# Antibody mutations at the surface of a MIP18 family-like domain

A phenylalanine set beside a glutamate in a surface loop is the landmark of the site studied here. The target was a MIP18 family-like domain-containing protein, and the binder was an antibody Fv with heavy-chain and light-chain variable domains. All structures and outcomes were predicted computationally, and none was verified by experiment.

Target sequence: MIEEEEVWEKLEKVEDPEFGTSMVEMGLIDSVKIKDETVQVRFHLTAPMCPPTFALDMGEQIKESVSDIEGVESVAVQVKNHNRAEELNQRLEEG

Starting design: VH: EVQLQQPGPVLVKPGASVRMSCKASGYTFTDYSMNWVKQSHGKSLEWIGIISPFVGVAKYNQKFKGKATLTVDTSSSTAYMELNSLTSEDSAVYYCTRGELIGDDHWVILYWGQGTSVTVSS VL: DVVLTQTPLSLPVNIGDQASISCKSTKSVYEYRGHTALDWYLQKPGQSPQLLIYLVSNRASGVPDRFSGSGSGTDFTLKISRVEAEDLGVYYCFQYGGEFTFGSGTKLEIK

In silico complex, binder last:
């Protein structure tokens, strides 16, 4: 059984590379949804024109941190409001 | 083209506060963060802090916490910095700056305002 | 926490001389996928700083090839092969990687 609170605790440890501050503290998490053994996380960055690799790195950190929770079998991440969101989400889905 | 318009020189008394503006044009204001940089009379540059108009969050150099306050007004595409409790050490030129992306993984400080000269004098 | 120290602080030259400026960091400069986030800026008299070199060694648009950058880890160098009058001003190295830090500055000036 996956607890949403545990997901948020993992997300608190993921930092924005430009501000060096927790993405949770900065309000960058748009939603957390849990269905069965899958956790979906949607997030945005501090600006739509941030370097694309910041989005990829944060997305991968989210996957790694959330996958560490007992009962989680997959983590889906989606970046929102980035100027290259479609491309980045394709890359994050494949990883 | 991208422009960051800052007001001209200001003279203020010790102990007062000053609020200076940085009017952005030539791009979508919320697409990029804004930095502020201090240059003391002929000396090195010091980063003061950064503010994101997109999320409304600021981060400060520890040296400037409590001294500087960064805000934005997205309706006028303007960033502001307020300096409080002014002393002669606050006399400097203050720049607003905006980054630009190079490749996929690096930004540089590409756009600078012309700077606002603040002189603290009794 | 990162401090960037430039030497020399003042570099008097004649036009046509070669110039070399050192930037040393107290910690390894941030590196991502082999790219070190160390940039150089030039502030000409009466102007705002302008980008000169990015990612250690890449010249910004419009920067002549007499400028070159090198280095890694904590030690970085900017060289000018033949100084011209338009090169005079103050040079700053810069890094970001958790913190945004300018170097102490090097003033290139005529002897």
């Amino acid at each position: 059984m996956i607890e949403e609170e545990e997901v948020w605790e993992k997300l608190e440890k993921v930092e924005d590379p430009e501000f060096g501050t927790s993405m949770v503290e900065m309000g960058l998490i748009d939603s957390v949804k849990i269905k069965d053994e899958t956790v979906q996380v949607r997030f945005h960055l501090t600006a739509p024109m941030c370097p694309p690799t910041f989005a990829l790195d944060m997305g991968e950190q989210i996957k790694e941190s959330v996958s560490d929770i007992e009962g989680v079998e997959s983590v889906a991440v989606q970046v929102k409001n980035h100027n290259r969101a479609e491309e980045l989400n394709q890359r994050l889905e494949e990883g | 083209e991208v422009q960051l318009q800052q007001p001209g020189p200001v003279l203020v008394k010790p102990g007062a506060s000053v609020r200076m503006s940085c009017k952005a044009s030539g791009y979508t204001f919320t697409d990029y963060s804004m930095n502020w940089v201090k240059q003391s009379h002929g000396k090195s540059l010091e980063w003061i802090g950064i503010i994101s108009p997109f999320v409304g969050v600021a981060k400060y150099n520890q040296k400037f916490k409590g001294k500087a306050t960064l805000t934005v007004d997205t309706s006028s595409s303007t960033a502001y910095m307020e300096l409080n409790s002014l002393t002669s050490e606050d006399s400097a030129v203050y720049y607003c700056t905006r980054g630009e992306l190079i490749g996929d993984d690096h930004w540089v400080i590409l756009y600078w305002g012309q700077g606002t000269s603040v002189t603290v004098s009794s | 926490d990162v401090v960037l120290t430039q030497t020399p602080l003042s570099l008097p030259v004649n036009i046509g001389d070669q110039a070399s400026i050192s930037c040393k960091s107290t910690k390894s400069v941030y590196e991502y996928r082999g790219h070190t986030a160390l940039d150089w800026y030039l502030q000409k008299p009466g102007q705002s700083p302008q980008l000169l070199i990015y990612l250690v060694s890449n010249r910004a648009s419009g920067v002549p090839d007499r400028f070159s950058g090198s280095g890694s880890g904590t030690d970085f160098t900017l060289k000018i092969s033949r100084v011209e009058a338009e090169d005079l001003g103050v040079y700053y190295c810069f890094q970001y990687g958790g913190e945004f830090t300018f170097g102490s500055g090097t003033k290139l000036e005529i002897k």

Residues are numbered sequentially along each chain, not by an antibody numbering scheme. In the starting model, heavy-chain CDR-H2 lay against target Glu18 and Phe19 and the loop running from target His44 to Pro48. CDR-H1 met target Met49, while CDR-H3 and the light chain covered the start of a helix, from target Pro51 to Asp57. Each trial was made from, and compared with, the best design so far, called the parent.

## 1. Heavy-chain Phe54Tyr and Asp105Glu

Heavy-chain Phe54, in CDR-H2, rested against target His44, Thr46, Ala47, Pro48 and Asn81, and heavy-chain Asp105, in CDR-H3, touched target Thr53. With tyrosine and glutamate in their places, the design ranked better and became the parent.

Tyr54 kept the ring contact with target Thr46, Ala47 and Pro48 and added a hydrogen bond to Asn81. The backbone of Glu105 bonded to target Thr53, while heavy-chain Asp104 lost its hydrogen bonds to that residue. Light-chain Tyr30 also reached target Phe54, and light-chain Arg33 formed a salt bridge with target Glu60. A ring tipped with a hydroxyl plausibly suited a loop with a polar edge, but this trial could not separate the mutations.

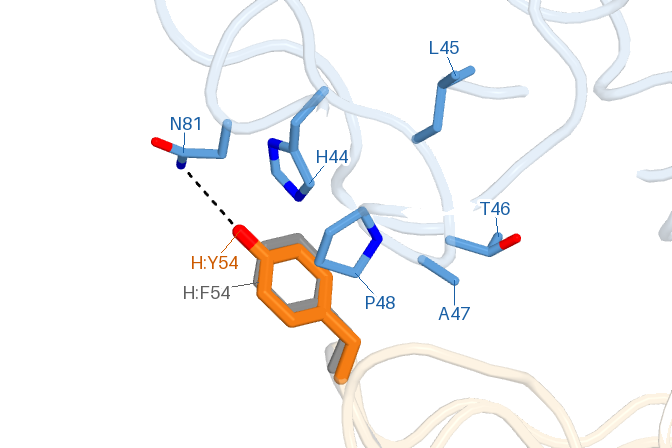
Heavy-chain Phe54Tyr beside target His44 to Pro48 and Asn81, with the old side chain in gray, the new one in orange and target residues in blue. Dashes in these pictures mark polar contacts in a single prediction; the text counts only contacts that most of the models share.

## 2. Heavy-chain Tyr54Arg

Arginine replaced the CDR-H2 tyrosine that covered target Thr46 to Pro48 and hydrogen-bonded to Asn81. The variant ranked worse. Arg54 held on to target Pro48 alone, probably because a flexible, charged side chain could not supply the broad face that the ring laid against this uncharged stretch.

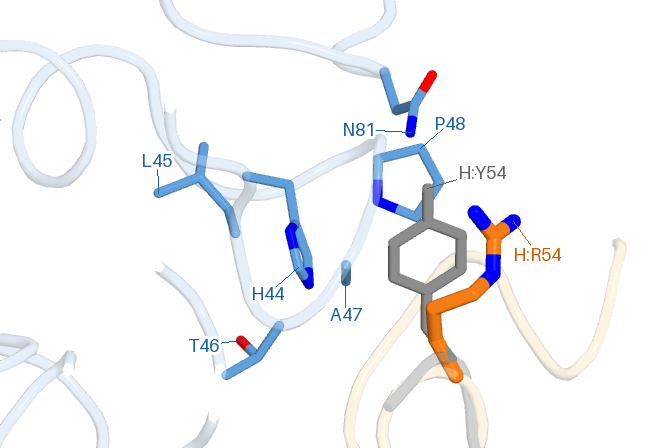
Heavy-chain Tyr54Arg with target His44 to Pro48 and Asn81.

## 3. Heavy-chain Glu105Asp and light-chain Gly98Leu

Both original residues bonded to the target through their backbones: heavy-chain Glu105 to target Thr53, and light-chain Gly98, in CDR-L3, to the backbone of target Pro17. This pair of mutations ranked far lower than the parent.

The antibody could no longer be placed reliably on the target, so no new contacts could be assigned. Glycine permits close approach and backbone angles that leucine does not, which made light-chain Gly98Leu the likelier cause, although it was not tested alone.

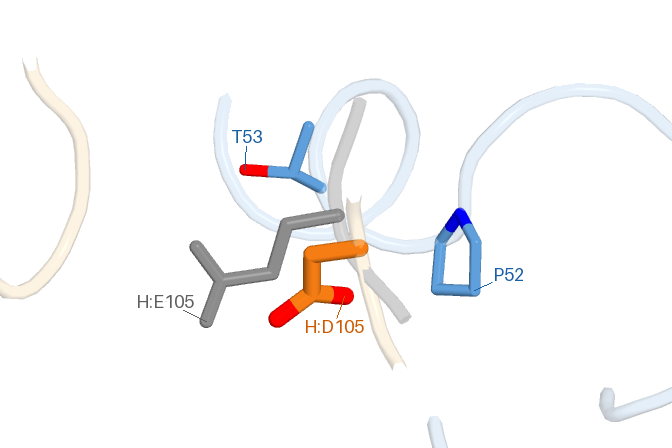
Heavy-chain Glu105Asp near target Pro52 and Thr53.

## 4. Heavy-chain Ile50Ser and light-chain Tyr32Leu

Heavy-chain Ile50, in CDR-H2, sat against target Glu18 and Phe19. Light-chain Tyr32, in CDR-L1, lay along target Thr53, Leu56, Asp57 and Glu60, and hydrogen-bonded to Glu60. Changing them to serine and leucine gave a design that ranked worse.

Ser50 only grazed target Phe19, and Leu32 retained just target Thr53. Light-chain Tyr30 also lost its contacts with target Pro17, Phe54 and Asp57. Reduced nonpolar cover over the phenylalanine and lost polar bonds along the helix could each have contributed.

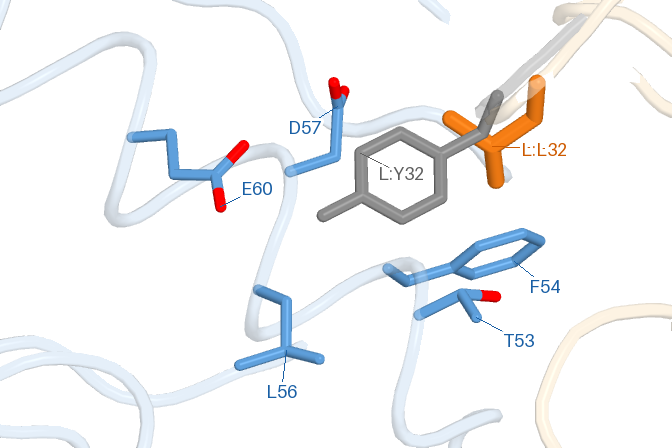
Light-chain Tyr32Leu with target Thr53, Phe54, Leu56, Asp57 and Glu60.

## 5. Light-chain Tyr32Ser

The same CDR-L1 tyrosine, which spanned the target helix from Thr53 to Glu60, was next shortened to serine. The ranking hardly moved, and the parent was retained.

Ser32 hydrogen-bonded to target Asp57. Among several shifts elsewhere, heavy-chain Asp104 regained target Pro52 and Thr53, while heavy-chain Glu105 lost its bond to Thr53. The ring thus appeared dispensable, at least when a hydroxyl remained to meet the acidic helix. Leucine offered no such group, though the setback in trial 4 could equally have come from heavy-chain Ile50Ser.

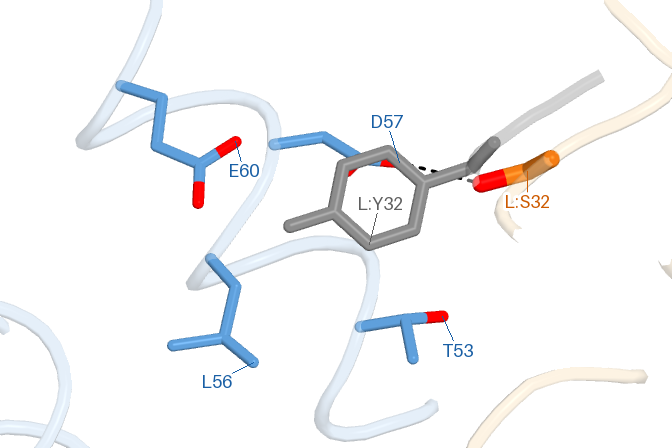
Light-chain Tyr32Ser with target Thr53, Leu56, Asp57 and Glu60.

## 6. Heavy-chain Ile50Arg and Tyr54Gln

These mutations replaced the CDR-H2 isoleucine touching target Glu18 and Phe19 and the tyrosine touching target Thr46 to Pro48 and Asn81. The result ranked far worse.

Arg50 kept both neighbors and bonded to the backbone of target Glu18, a residue that light-chain Tyr96 now also engaged. Gln54, however, merely brushed its loop. Heavy-chain Lys59, Leu101 and Glu105 lost contacts with target Phe19, Pro51 and Thr53, respectively. The new polar bonds apparently failed to offset the lost ring, the crowding that arginine may have caused, or both.

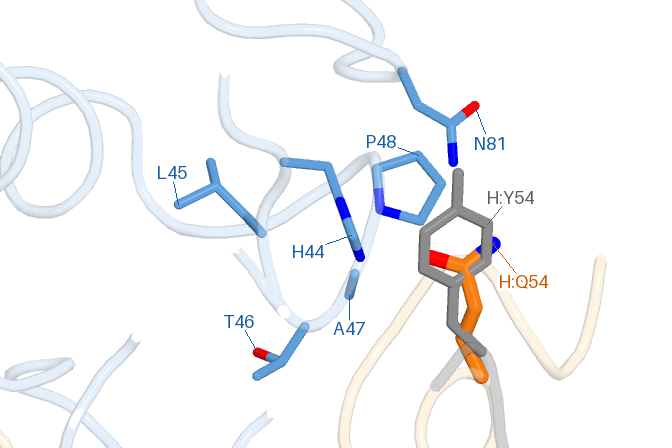
Heavy-chain Tyr54Gln with target His44 to Pro48 and Asn81.

## 7. Heavy-chain Tyr54Lys

Lysine was substituted for the tyrosine lying over target Thr46 to Pro48 and bonding to Asn81. It ranked far lower than the parent.

Like arginine, Lys54 touched only target Pro48, and light-chain Tyr30 slipped away from target Pro17. Arginine, glutamine and lysine had all left most of this loop uncovered, suggesting that it needed an aromatic face more than a long polar side chain.

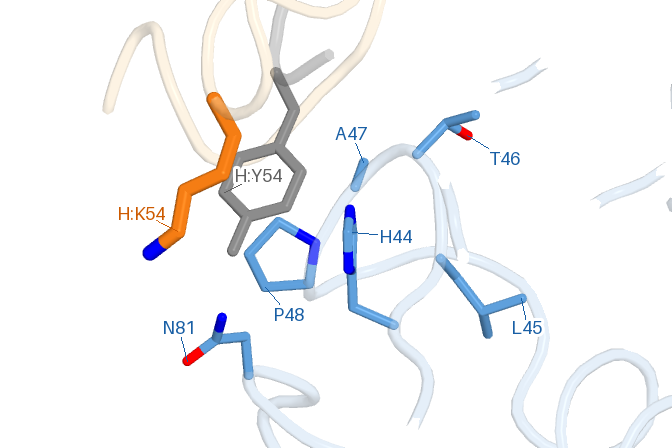
Heavy-chain Tyr54Lys with target His44 to Pro48 and Asn81.

## 8. Heavy-chain Val57Tyr

Heavy-chain Val57, in CDR-H2, touched target Phe19. With tyrosine there, the design ranked about level with the parent and was not carried forward.

Tyr57 kept target Phe19, extended to Thr21, Glu25 and Met26, and hydrogen-bonded to Glu25. The wider footprint brought no evident benefit, perhaps because contacts at the rim of a site compete with water and contribute little.

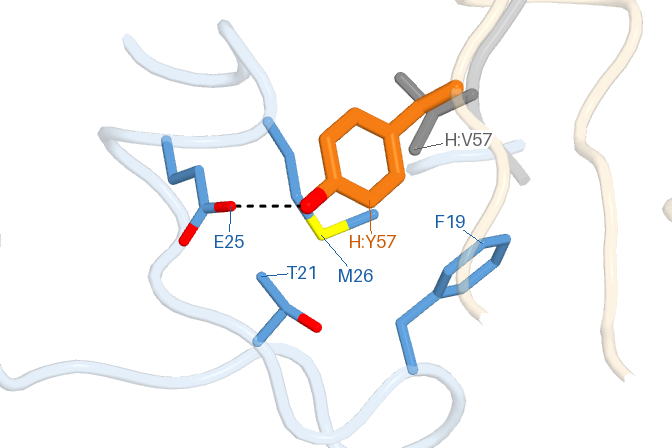
Heavy-chain Val57Tyr with target Phe19, Thr21, Glu25 and Met26.

## 9. Light-chain Tyr30Gly and Tyr96His

Light-chain Tyr30, in CDR-L1, contacted target Pro17 and Phe54 and hydrogen-bonded to Asp57. Light-chain Tyr96, in CDR-L3, also leaned on target Phe54. Replacing both left the ranking essentially unchanged, and the parent stood.

Neither Gly30 nor His96 made lasting contact with the target, and heavy-chain Trp107 lost target Pro51. Meanwhile, heavy-chain Tyr54 picked up target His44, and heavy-chain Asp104 engaged target Pro52 and Thr53 as Glu105 gave up its bond. These heavy-chain adjustments may have compensated, or the light-chain rings may have contributed little to begin with.

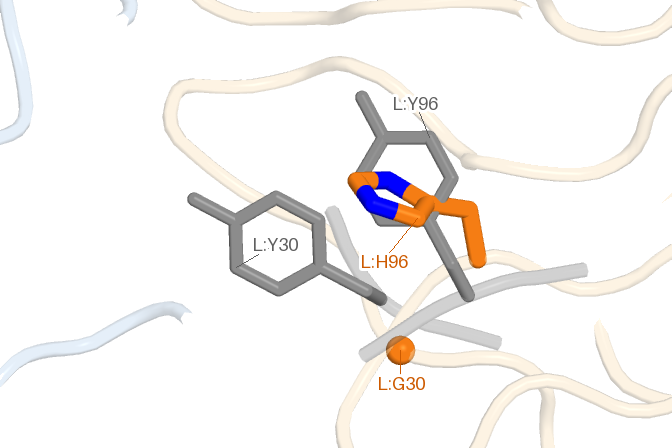
Light-chain Tyr30Gly and Tyr96His, with the old binder laid onto the new pose and no target residue near enough to be drawn.

## 10. Heavy-chain Ile51Thr and Lys59Arg

In CDR-H2, heavy-chain Ile51 had only marginal contact with target Phe19, whereas heavy-chain Lys59 lay against that residue and bonded to its backbone. The double mutant ranked lower.

Thr51 and Arg59 reproduced the old contacts. Light-chain Tyr30 lost target Pro17 and Phe54, but trial 9 had tolerated such losses, so the contacts did not explain the result.

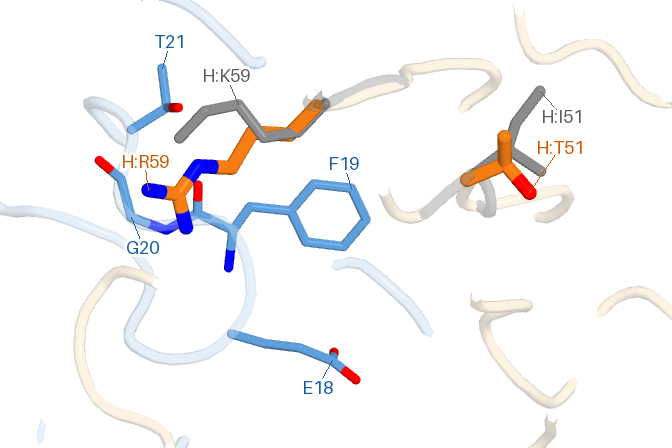
Heavy-chain Lys59Arg and Ile51Thr near target Glu18, Phe19, Gly20 and Thr21.

## 11. Heavy-chain Ser33Asn

Heavy-chain Ser33, in CDR-H1, lay just at the edge of contact with target Glu18, Phe19, Thr46 and Ala47. Asparagine at this position ranked higher, and the variant became the new parent.

Asn33 hydrogen-bonded to target Glu18 and Thr46 and settled against Phe19. Its longer side chain, with an amide that can both donate and accept hydrogen bonds, probably closed a gap left by serine and bridged the neighboring target loops.

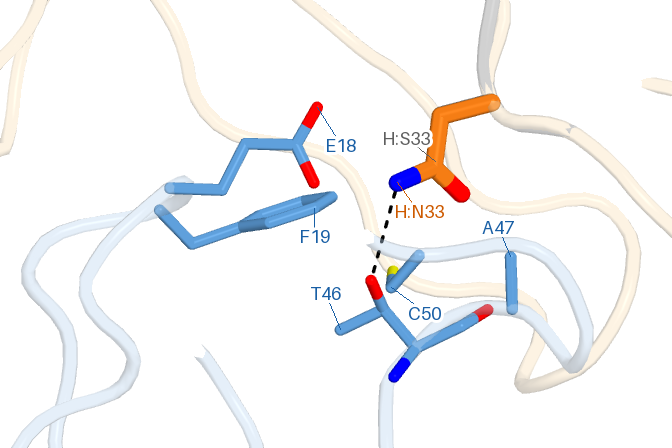
Heavy-chain Ser33Asn with target Glu18, Phe19, Thr46, Ala47 and Cys50.

## 12. Heavy-chain Glu105Asp

Heavy-chain Glu105, which touched target Thr53 and bonded to it through the backbone, was now reverted to aspartate on its own. The design ranked much the same, so glutamate stayed.

Asp105 preserved the backbone bond, which would depend little on side-chain length. Although the background differed, this result pointed to heavy-chain Phe54Tyr as the likely source of the gain in trial 1, and to light-chain Gly98Leu as the likely source of the loss in trial 3.

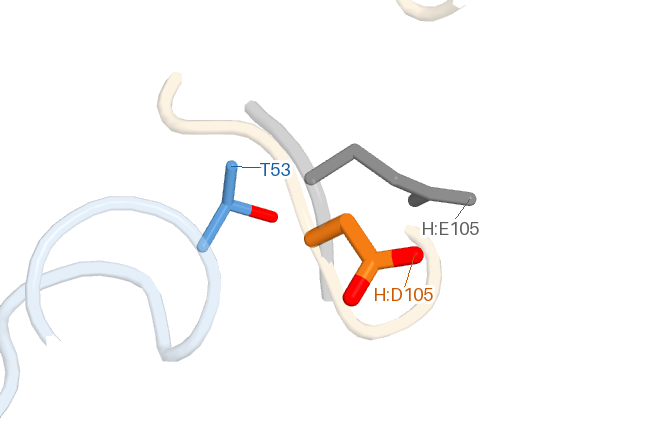
Heavy-chain Glu105Asp beside target Thr53.

## 13. Heavy-chain Val57Ile and light-chain Gly97Asp

In this parent, heavy-chain Val57 touched target Met26, and light-chain Gly97, in CDR-L3, skimmed target Pro17. Together, isoleucine and aspartate ranked worse.

Ile57 contacted both target Phe19 and Met26, while Asp97 only approached target Pro17 and Phe54. Heavy-chain Lys59 moved its backbone partner from target Phe19 to Glu18, heavy-chain Leu101 lost target Pro51, and light-chain Tyr30 lost target Pro17. Because position 57 had tolerated tyrosine, the aspartate was the likelier cause. It replaced a flexible glycine with a negative charge near nonpolar residues of an acidic target.

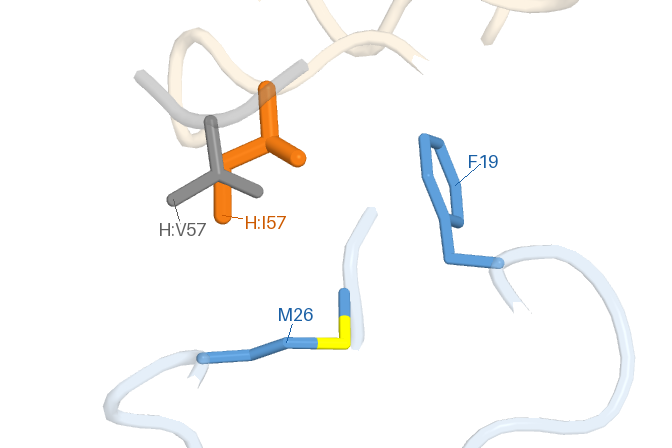
Heavy-chain Val57Ile with target Phe19 and Met26.

## 14. Heavy-chain Gly99Lys and Trp107Leu

Within CDR-H3, heavy-chain Gly99 had no persistent target contact, while heavy-chain Trp107 hydrogen-bonded to target Glu18 and pressed against Glu18, Pro51 and Phe54. The lysine and leucine combination ranked better and took over as the parent.

Lys99 formed a salt bridge with target Glu18, and Leu107 still touched the same residues as the tryptophan, without its hydrogen bond. Light-chain Tyr32 traded its bond to target Glu60 for bonds to Thr53 and contact with Phe54, and heavy-chain Leu101 lost target Pro52. The smaller leucine may have made room for a charged partner to reach the glutamate, so the mutations possibly worked as a pair.

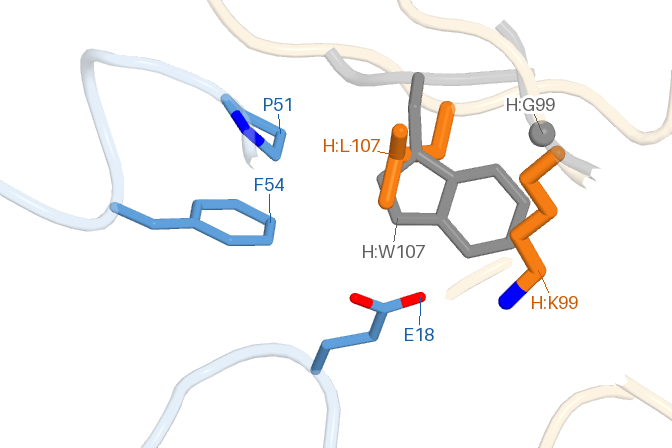
Heavy-chain Trp107Leu and Gly99Lys with target Glu18, Pro51 and Phe54.

## 15. Heavy-chain Glu105Asp and Leu107Trp

Heavy-chain Glu105 touched target Thr53, and heavy-chain Leu107 lay against target Glu18, Pro51 and Phe54. Restoring the starting residues at both positions, with heavy-chain Lys99 kept, ranked lower.

Asp105 still touched target Thr53. Trp107 regained its bond to target Glu18 and extended to Met49 and Cys50, and heavy-chain Leu101 recovered target Pro52, so lost contacts did not account for the drop. Since Glu105Asp had been neutral in trial 12, the tryptophan was the likelier cause, perhaps by crowding Lys99 around the glutamate.

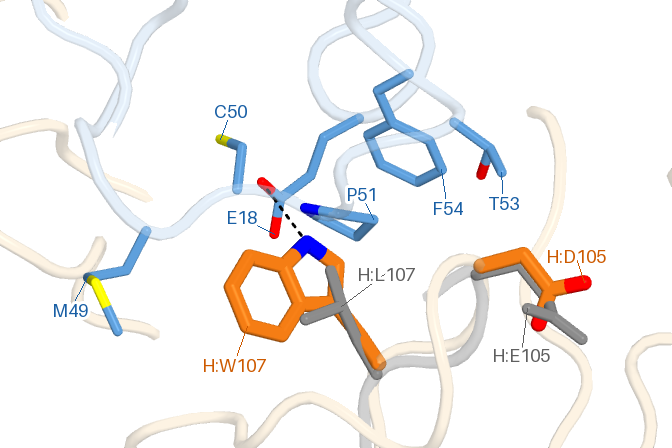
Heavy-chain Leu107Trp and Glu105Asp with target Glu18, Met49, Cys50, Pro51, Thr53 and Phe54.

## The final design

The design from trial 14 was the best overall. It ranked far better than the starting design, and its interface was predicted with confidence. It carried heavy-chain Ser33Asn, Phe54Tyr, Gly99Lys, Asp105Glu and Trp107Leu, with the light chain unchanged.

Final sequence: VH: EVQLQQPGPVLVKPGASVRMSCKASGYTFTDYNMNWVKQSHGKSLEWIGIISPYVGVAKYNQKFKGKATLTVDTSSSTAYMELNSLTSEDSAVYYCTRKELIGDEHLVILYWGQGTSVTVSS VL: DVVLTQTPLSLPVNIGDQASISCKSTKSVYEYRGHTALDWYLQKPGQSPQLLIYLVSNRASGVPDRFSGSGSGTDFTLKISRVEAEDLGVYYCFQYGGEFTFGSGTKLEIK

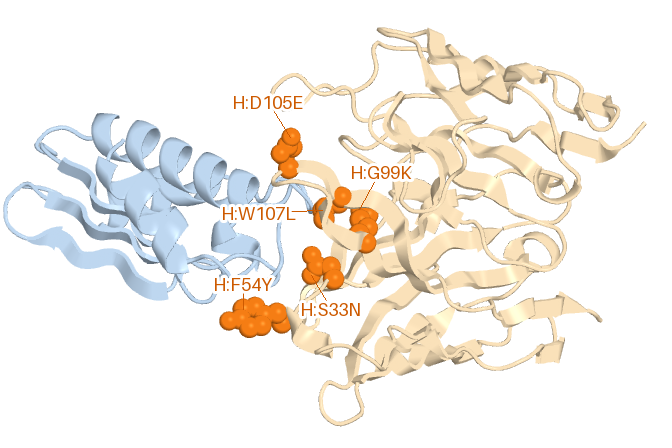
The final complex, with the target in pale blue, the binder in pale orange and the side chains that differ from the start as orange spheres.

## What the target wants from a binder

The predictions favored a mix of polar and nonpolar partners around target Glu18 and Phe19. Heavy-chain Asn33 bridged Glu18 and Thr46, and heavy-chain Lys99 paired with the glutamate's charge. Beside that lysine, leucine appeared preferable to tryptophan at heavy-chain 107 for covering target Pro51 and Phe54. Heavy-chain Ile50 and Lys59 flanked target Phe19, and designs replacing either ranked lower, though always with a second mutation present.

The target loop from His44 to Pro48 favored an aromatic ring at heavy-chain 54, probably best as a tyrosine reaching target Asn81. The final model also retained heavy-chain Asp31 against target Met49, and heavy-chain Asp104 bonded to target Thr53 and paired with Arg84, but neither position was varied. Heavy-chain 57 and 105 and light-chain 30, 32 and 96 tolerated at least some substitutions.

The predictions argued against long, flexible polar residues at heavy-chain 54 and, less directly, against bulk or negative charge at light-chain Gly97 and Gly98. They favored a close chemical match to the central loops of the site over simply touching more of the target.